Scientist: A phenylalanine sits on one of the target's helices, near a pair of arginines. What does a binder need to settle there? The target is a Bacteroidota Hpt sensor hybrid histidine kinase, possibly just one domain of it.

Target: MEIFSIDNIASTTDRWEDKVILIVEDVESNYLFLAATLRRSGASLVWARQGEEAIEMIKSGRKFDLVLMDVQLAGMDGYEVTSKIKELRPDLPIVAQTAYAMLGEKEKSYNAGCDDYLAKPIRPSLLIQTISKYL

Starting minibinder, 68 residues: NREIREQKAMIKFLEAEHKEATKDYEEEKNTVSKKKRKEMEHFVKGLAKAIQSSKKLLEGYEAEAANQ

Colleague: Every structure and binding effect here is computed, and none is measured. The starting design has no reliable pose on the target. Each mutant carries replacements in the binder and is compared with the best design so far.

Scientist: How would you describe the impact of F13W with E20Y on binding?

Colleague: Negative, the prediction says. Both put larger aromatic rings on the binder's first helix, and one removes a negative charge. Neither design has a dependable pose, so contacts cannot explain the drop.

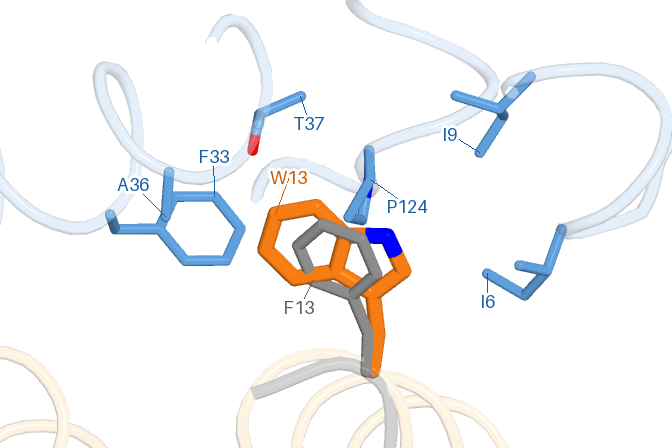
F13W near target Phe33, Ala36 and Thr37, with the old side chain gray, the new one orange and target residues blue. Here and below, any dashes link polar atoms that lie close in one sampled model; the text counts only contacts that most of the models share.

Scientist: Do M10Y and F43L strengthen binding?

Colleague: No, predicted binding gets weaker. The first helix gains a ring and the second loses one, but there is still no trustworthy pose to interpret.

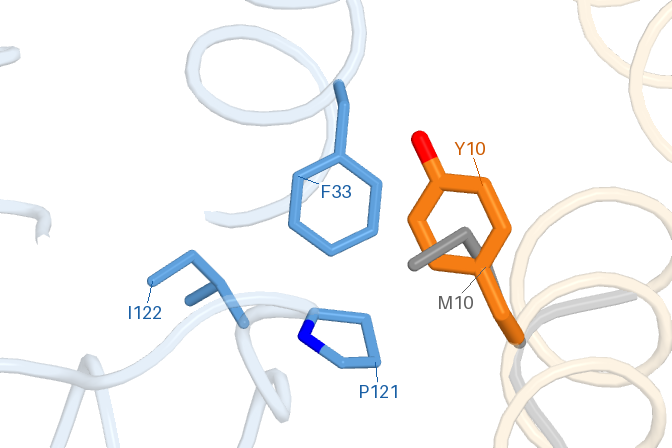
M10Y with target Phe33, Pro121 and Ile122.

Scientist: Does a mutant with F13Y, A21D and K49A retain, exceed or fall short of the starting design's binding?

Colleague: It falls short in the model. It adds a hydroxyl to the ring and makes the binder more negative, yet its placement remains uncertain.

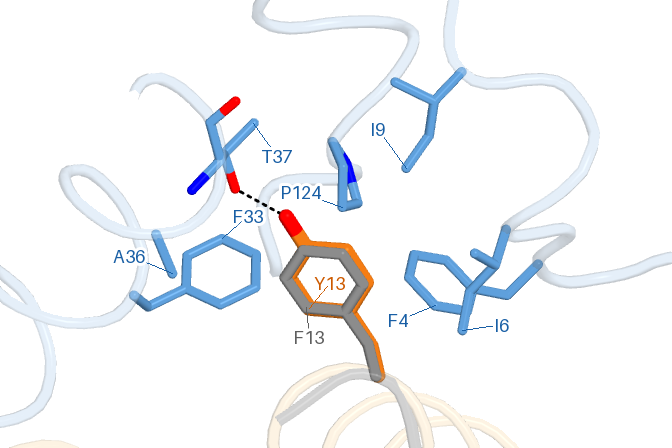
F13Y with target Phe4, Phe33, Thr37 and Pro124.

Scientist: How does F43K with K49E fare?

Colleague: It is predicted to fare worse. The second helix trades an aromatic ring for a positive charge and reverses another charge. With no settled pose, the cause is unclear, and the starting design stays.

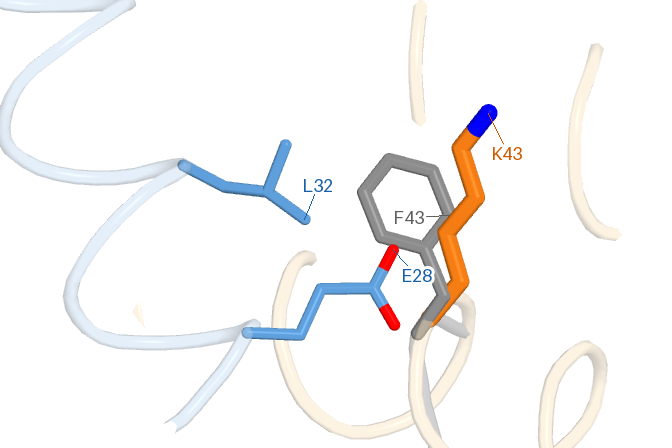
F43K with target Glu28 and Leu32.

Scientist: Up, down or flat after M10Q and E17V?

Colleague: Far up, by prediction, and a credible pose appears. Binder Gln10 lies against target Phe4 and Phe33, while binder Val17 rests on target Ile6 and Ala36. Swapping a charged glutamate for a small hydrophobic side chain plausibly suits that nonpolar patch, though the two replacements are not separated. This becomes the best design so far.

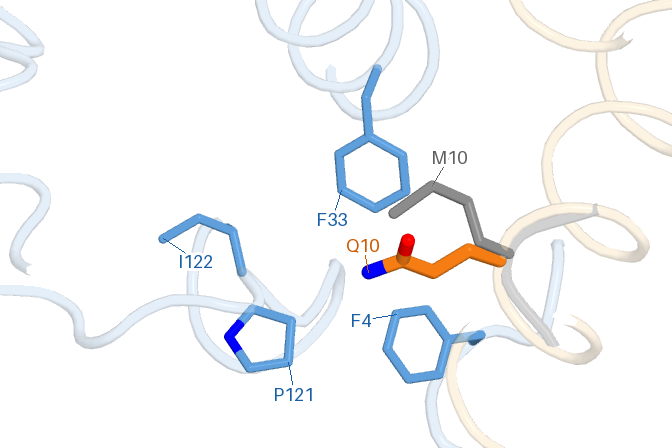
M10Q with target Phe4, Phe33, Pro121 and Ile122.

Scientist: What is the impact of A16L and A21D?

Colleague: Negative, most likely, according to the model. Binder Ala21 only grazes target Arg39, whereas aspartate forms salt bridges with Arg39 and Arg40. But leucine loses the contact that binder Ala16 makes with target Ile6, and binder Gln10 and Phe13 give up some packing near the target's N-terminus. The new charge pairs apparently do not make up for that.

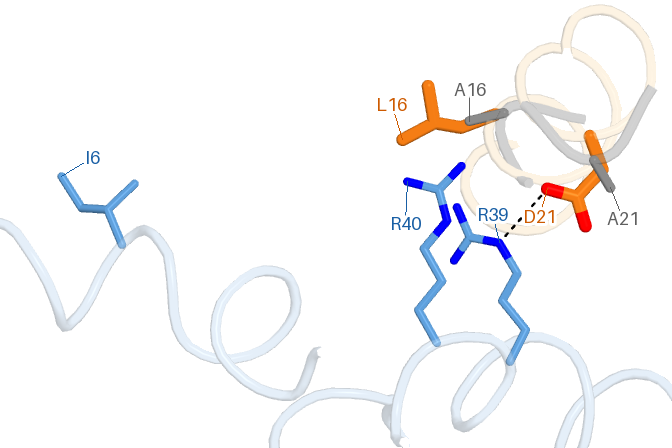
A21D and A16L with target Ile6, Arg39 and Arg40.

Scientist: Do F13M and L47K strengthen binding?

Colleague: No, predicted binding gets far weaker, and the pose becomes unreliable. Binder Phe13 fills a largely hydrophobic surface that includes target Phe4, Ile9, Phe33, Ala36 and Pro124, which a flexible methionine may cover poorly. Binder Leu47 brushes target Leu32 and Ala36, an unpromising place for a charge. Either replacement could be responsible.

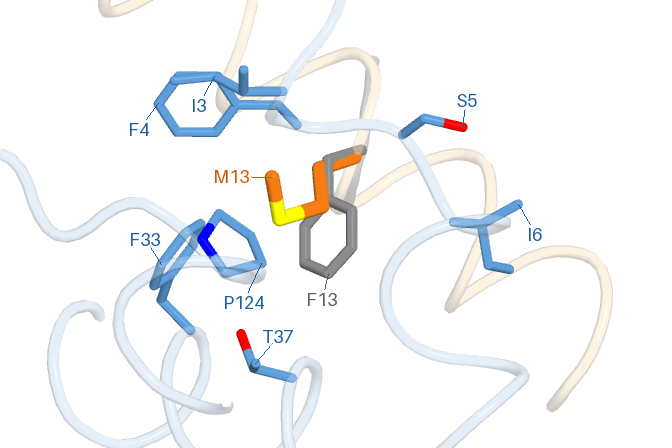
F13M with target Phe4, Ile6, Phe33, Thr37 and Pro124.

Scientist: Does the mutant with E3L and S53D retain, exceed or fall short of the best design so far?

Colleague: It exceeds it in predicted binding. Neither old side chain has a lasting target contact. Now binder Leu3 nestles against target Tyr100 and Pro121, rings that suit a hydrophobic partner, and binder Asp53 meets target Ser29. Some packing on target Phe4 and Ser5 goes, but the new contacts seem to outweigh it. Both replacements carry forward.

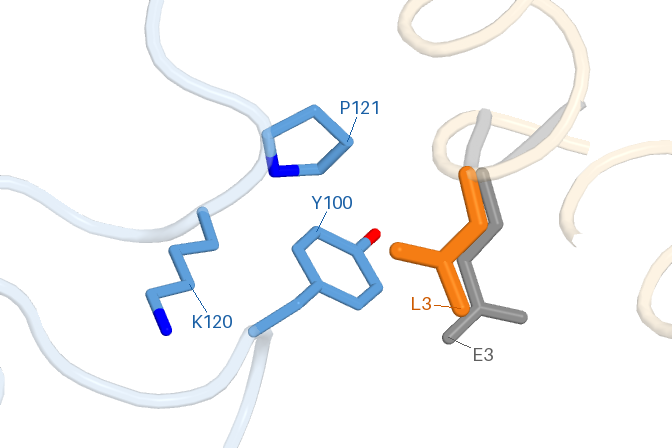
E3L with target Tyr100, Lys120 and Pro121.

Scientist: How does A16R fare?

Colleague: About equally, in the prediction. Binder Ala16 touches target Ile6, and arginine finds no steady partner, so that contact seems dispensable. The alanine stays.

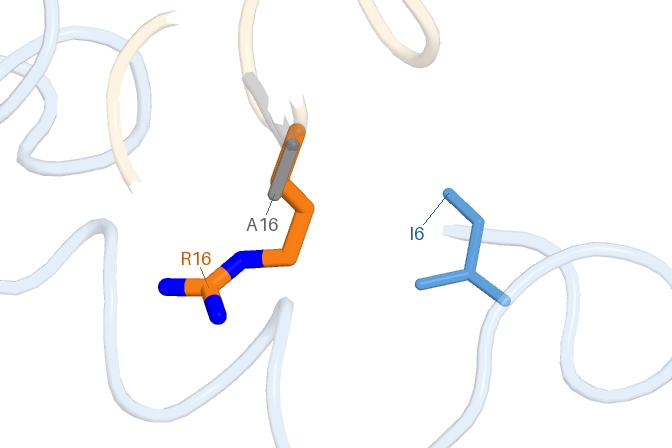
A16R with target Ile6.

Scientist: Up, down or flat after L14Q and D53M?

Colleague: Predicted binding goes far down. Binder position 14 still touches target Phe33, and position 53 still touches target Ser29, but the pose shifts. An aromatic ring now faces a polar group and a hydroxyl faces a nonpolar one, and either mismatch may matter.

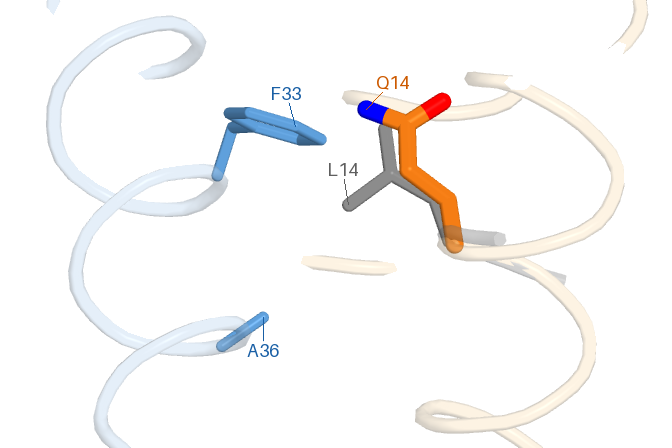
L14Q with target Phe33 and Ala36.

Scientist: How would you describe the impact of V17F and D24E?

Colleague: Strongly negative in the model, with no dependable pose left. Binder Val17 sits against target Ala36, where a phenyl ring may not fit. Binder Asp24 pairs with target Arg39 and Arg40, and glutamate keeps that charge on a longer arm. Crowding is the likelier explanation, but it is an inference.

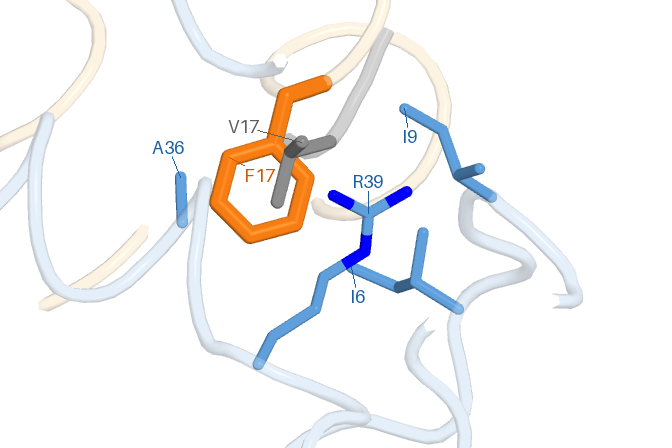
V17F with target Ile6, Ile9, Ala36 and Arg39.

Scientist: Do E6K, A9K and E20T strengthen binding?

Colleague: No, it is expected to be far weaker. Binder Glu6 lies on target Pro121 and Arg123, and lysine keeps only the proline contact. Binder Lys9, like the alanine before it, has no steady partner. Threonine gives up binder Glu20's salt bridges to target Arg39 and Arg40, along with its packing on target Ile6. All three make the binder more positive, which probably suits this arginine-bearing surface badly.

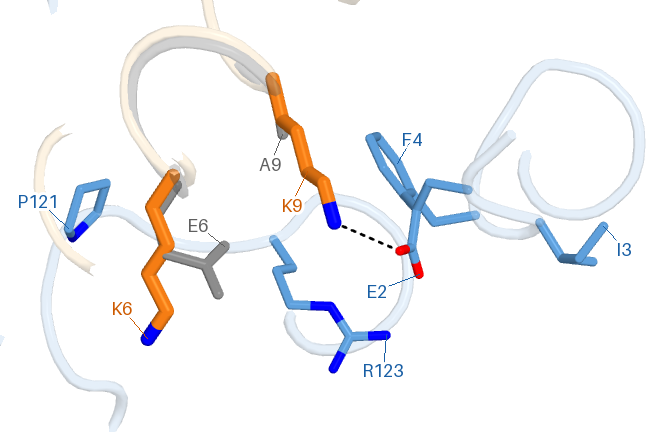
E6K and A9K with target Phe4, Pro121 and Arg123.

Scientist: With R2K, L14I and A21N, is binding retained, exceeded or reduced?

Colleague: It is predicted to fall far short. Binder Arg2 lies against target Tyr100, despite the like charge of target Arg123 nearby, and lysine loses that hold. Binder Ile14 still meets target Phe33, and binder Asn21 only skims target Arg39, as alanine does. Binder Val17 gains contact with that arginine, but binder Asp24 loses its salt bridges. Conservative replacements can apparently disturb contacts some distance away.

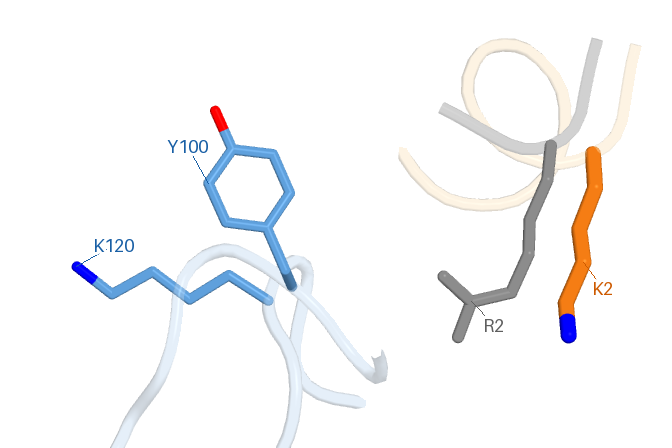
R2K with target Tyr100 and Lys120.

Scientist: How does F13W with H42S fare?

Colleague: Far worse, by prediction. Tryptophan keeps target Phe33 and Pro124 and hydrogen-bonds to Thr37, but loses the phenylalanine's packing on target Phe4, Ile9 and Ala36. Serine drops binder His42's light touch on target Glu28, and binder Phe43 leaves target Ala35. The larger ring may fit less well, though it does not change alone.

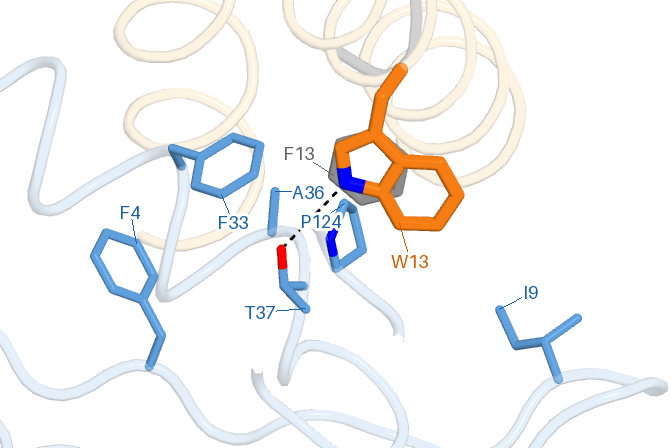
F13W with target Phe4, Ile9, Phe33, Ala36, Thr37 and Pro124.

Scientist: Up, down or flat after Q10F?

Colleague: Far down in the model. Phenylalanine keeps binder Gln10's contact with target Phe33 and adds Ser29, so packing alone does not explain it. Since tyrosine and methionine here also belong to poorer designs, the position may need glutamine's slim shape and polar amide.

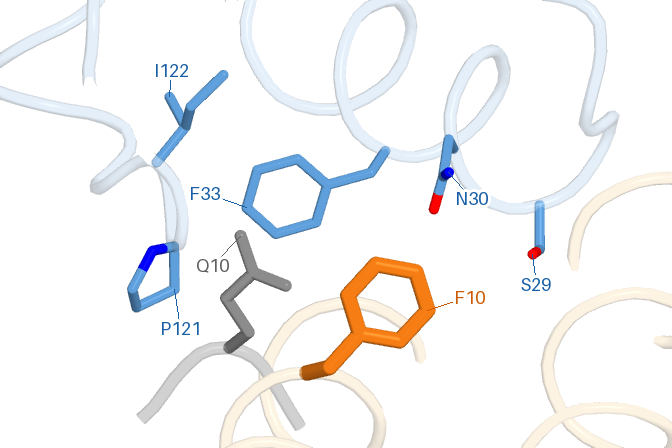
Q10F with target Ser29, Asn30, Phe33, Pro121 and Ile122.

Scientist: What is the impact of R2N, A9P and V17L?

Colleague: The predicted effect is strongly negative, and the pose is no longer reliable. Asparagine replaces the binder arginine that rests on target Tyr100, and leucine adds bulk beside target Ala36. Binder Ala9 has no steady target contact, but proline there could disrupt the helix. Any of these might contribute.

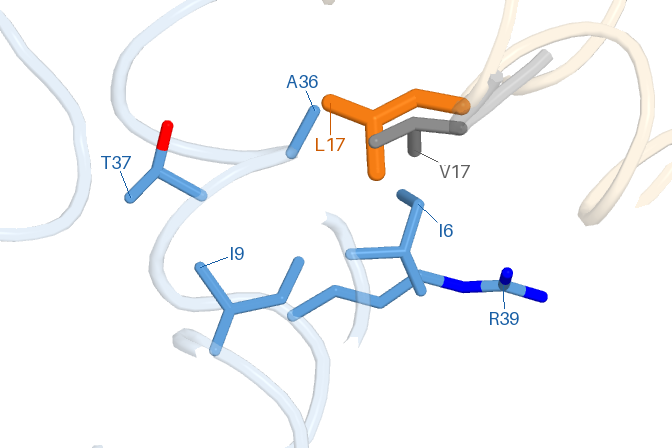
V17L with target Ile6, Ile9, Ala36, Thr37 and Arg39.

Scientist: Does E20W strengthen binding?

Colleague: No, computed binding gets far weaker, with no convincing pose. Binder Glu20 touches target Ile6 and forms salt bridges with Arg39 and Arg40, which a bulky, neutral tryptophan cannot do. This lone replacement, alongside the tyrosine and threonine mutants, suggests the acid matters.

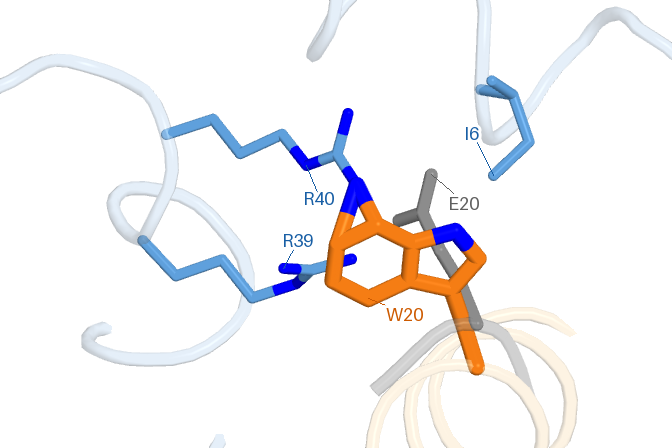
E20W with target Ile6, Arg39 and Arg40.

Scientist: Does E6D retain, exceed or fall short of the best design so far?

Colleague: It exceeds it, the model says, and carries forward. Aspartate keeps the glutamate's packing on target Pro121 and Arg123 and adds a salt bridge to that arginine, perhaps because the shorter side chain places its charge better. Binder Gln7 also reaches target Pro121. The gain comes despite binder Arg5 nearing target Arg123 and binder Phe43 leaving target Ala35.

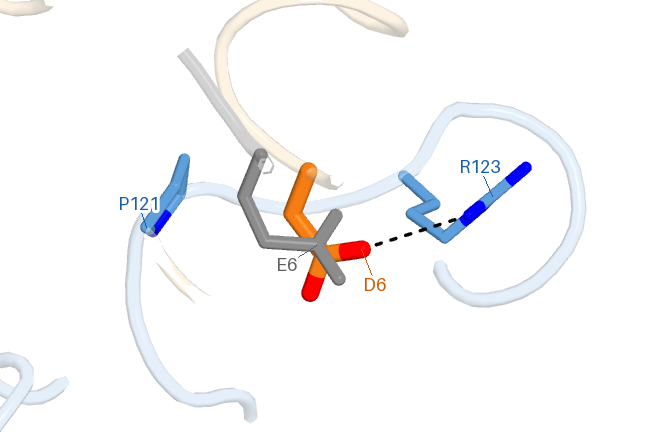
E6D with target Pro121 and Arg123.

Scientist: How does the mutant with A9I, D24E and L57K fare?

Colleague: It is predicted to fare better, and all three are kept. Binder Ile9 leans on target Arg123, which alanine hardly reaches. Binder Glu24 preserves the salt bridges to target Arg39 and Arg40, which points further to V17F in the earlier pairing. Binder Lys57 hydrogen-bonds to target Asn30, where leucine has no steady contact. Binder Val17 gains target Arg39, while binder Asp6 loses its salt bridge. No single replacement can take the credit.

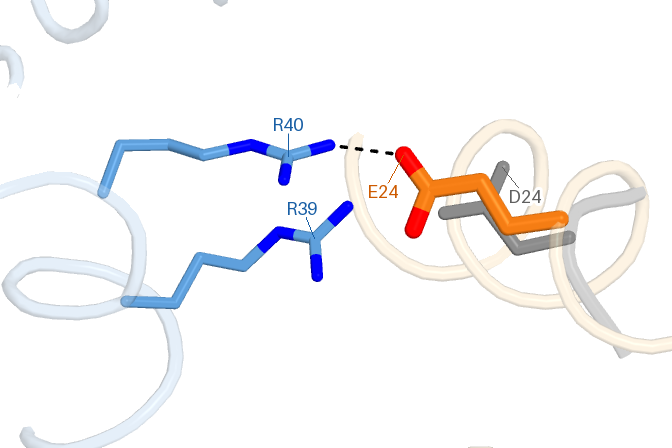
D24E with target Arg39 and Arg40.

Scientist: Which design is best overall?

Colleague: That one, which combines E3L, E6D, A9I, M10Q, E17V, D24E, S53D and L57K. It has a confidently modelled interface and is predicted to bind far better than the start.

Final design: NRLIRDQKIQIKFLEAVHKEATKEYEEEKNTVSKKKRKEMEHFVKGLAKAIQDSKKKLEGYEAEAANQ

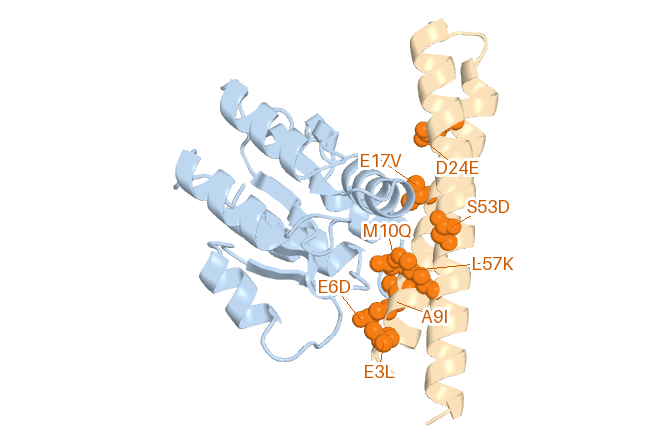
The final complex, with the target pale blue, the binder pale orange and side chains that differ from the start as orange spheres.

Scientist: So what does this target want from a binder?

Colleague: The predictions favor a first helix with a closely fitted hydrophobic center. Binder Phe13 covers target Ile9, Phe33, Ala36, Thr37 and Pro124, with binder Leu14 on target Phe33 and a compact Val17 on target Ala36. Binder Gln10 adds a hydrogen bond to the backbone of target Ile122.

On one side, they favor acids at binder positions 20 and 24, facing target Arg39 and Arg40. On the other, they favor binder Arg2 and Leu3 against target Tyr100, and the short acid Asp6 with hydrophobic Ile9 beside target Arg123. On the second helix, binder Phe43 covers target Leu32, Ala36 and Arg39, while binder His42, Asp53 and Lys57 hydrogen-bond to target Glu28, Ser29 and Asn30, respectively.

They argue most directly against a phenylalanine at binder position 10 or a tryptophan in place of the acid at 20. From combined replacements, they also caution against exchanging Phe13, enlarging Val17, putting proline in the first helix, or adding lysines near the target's arginines.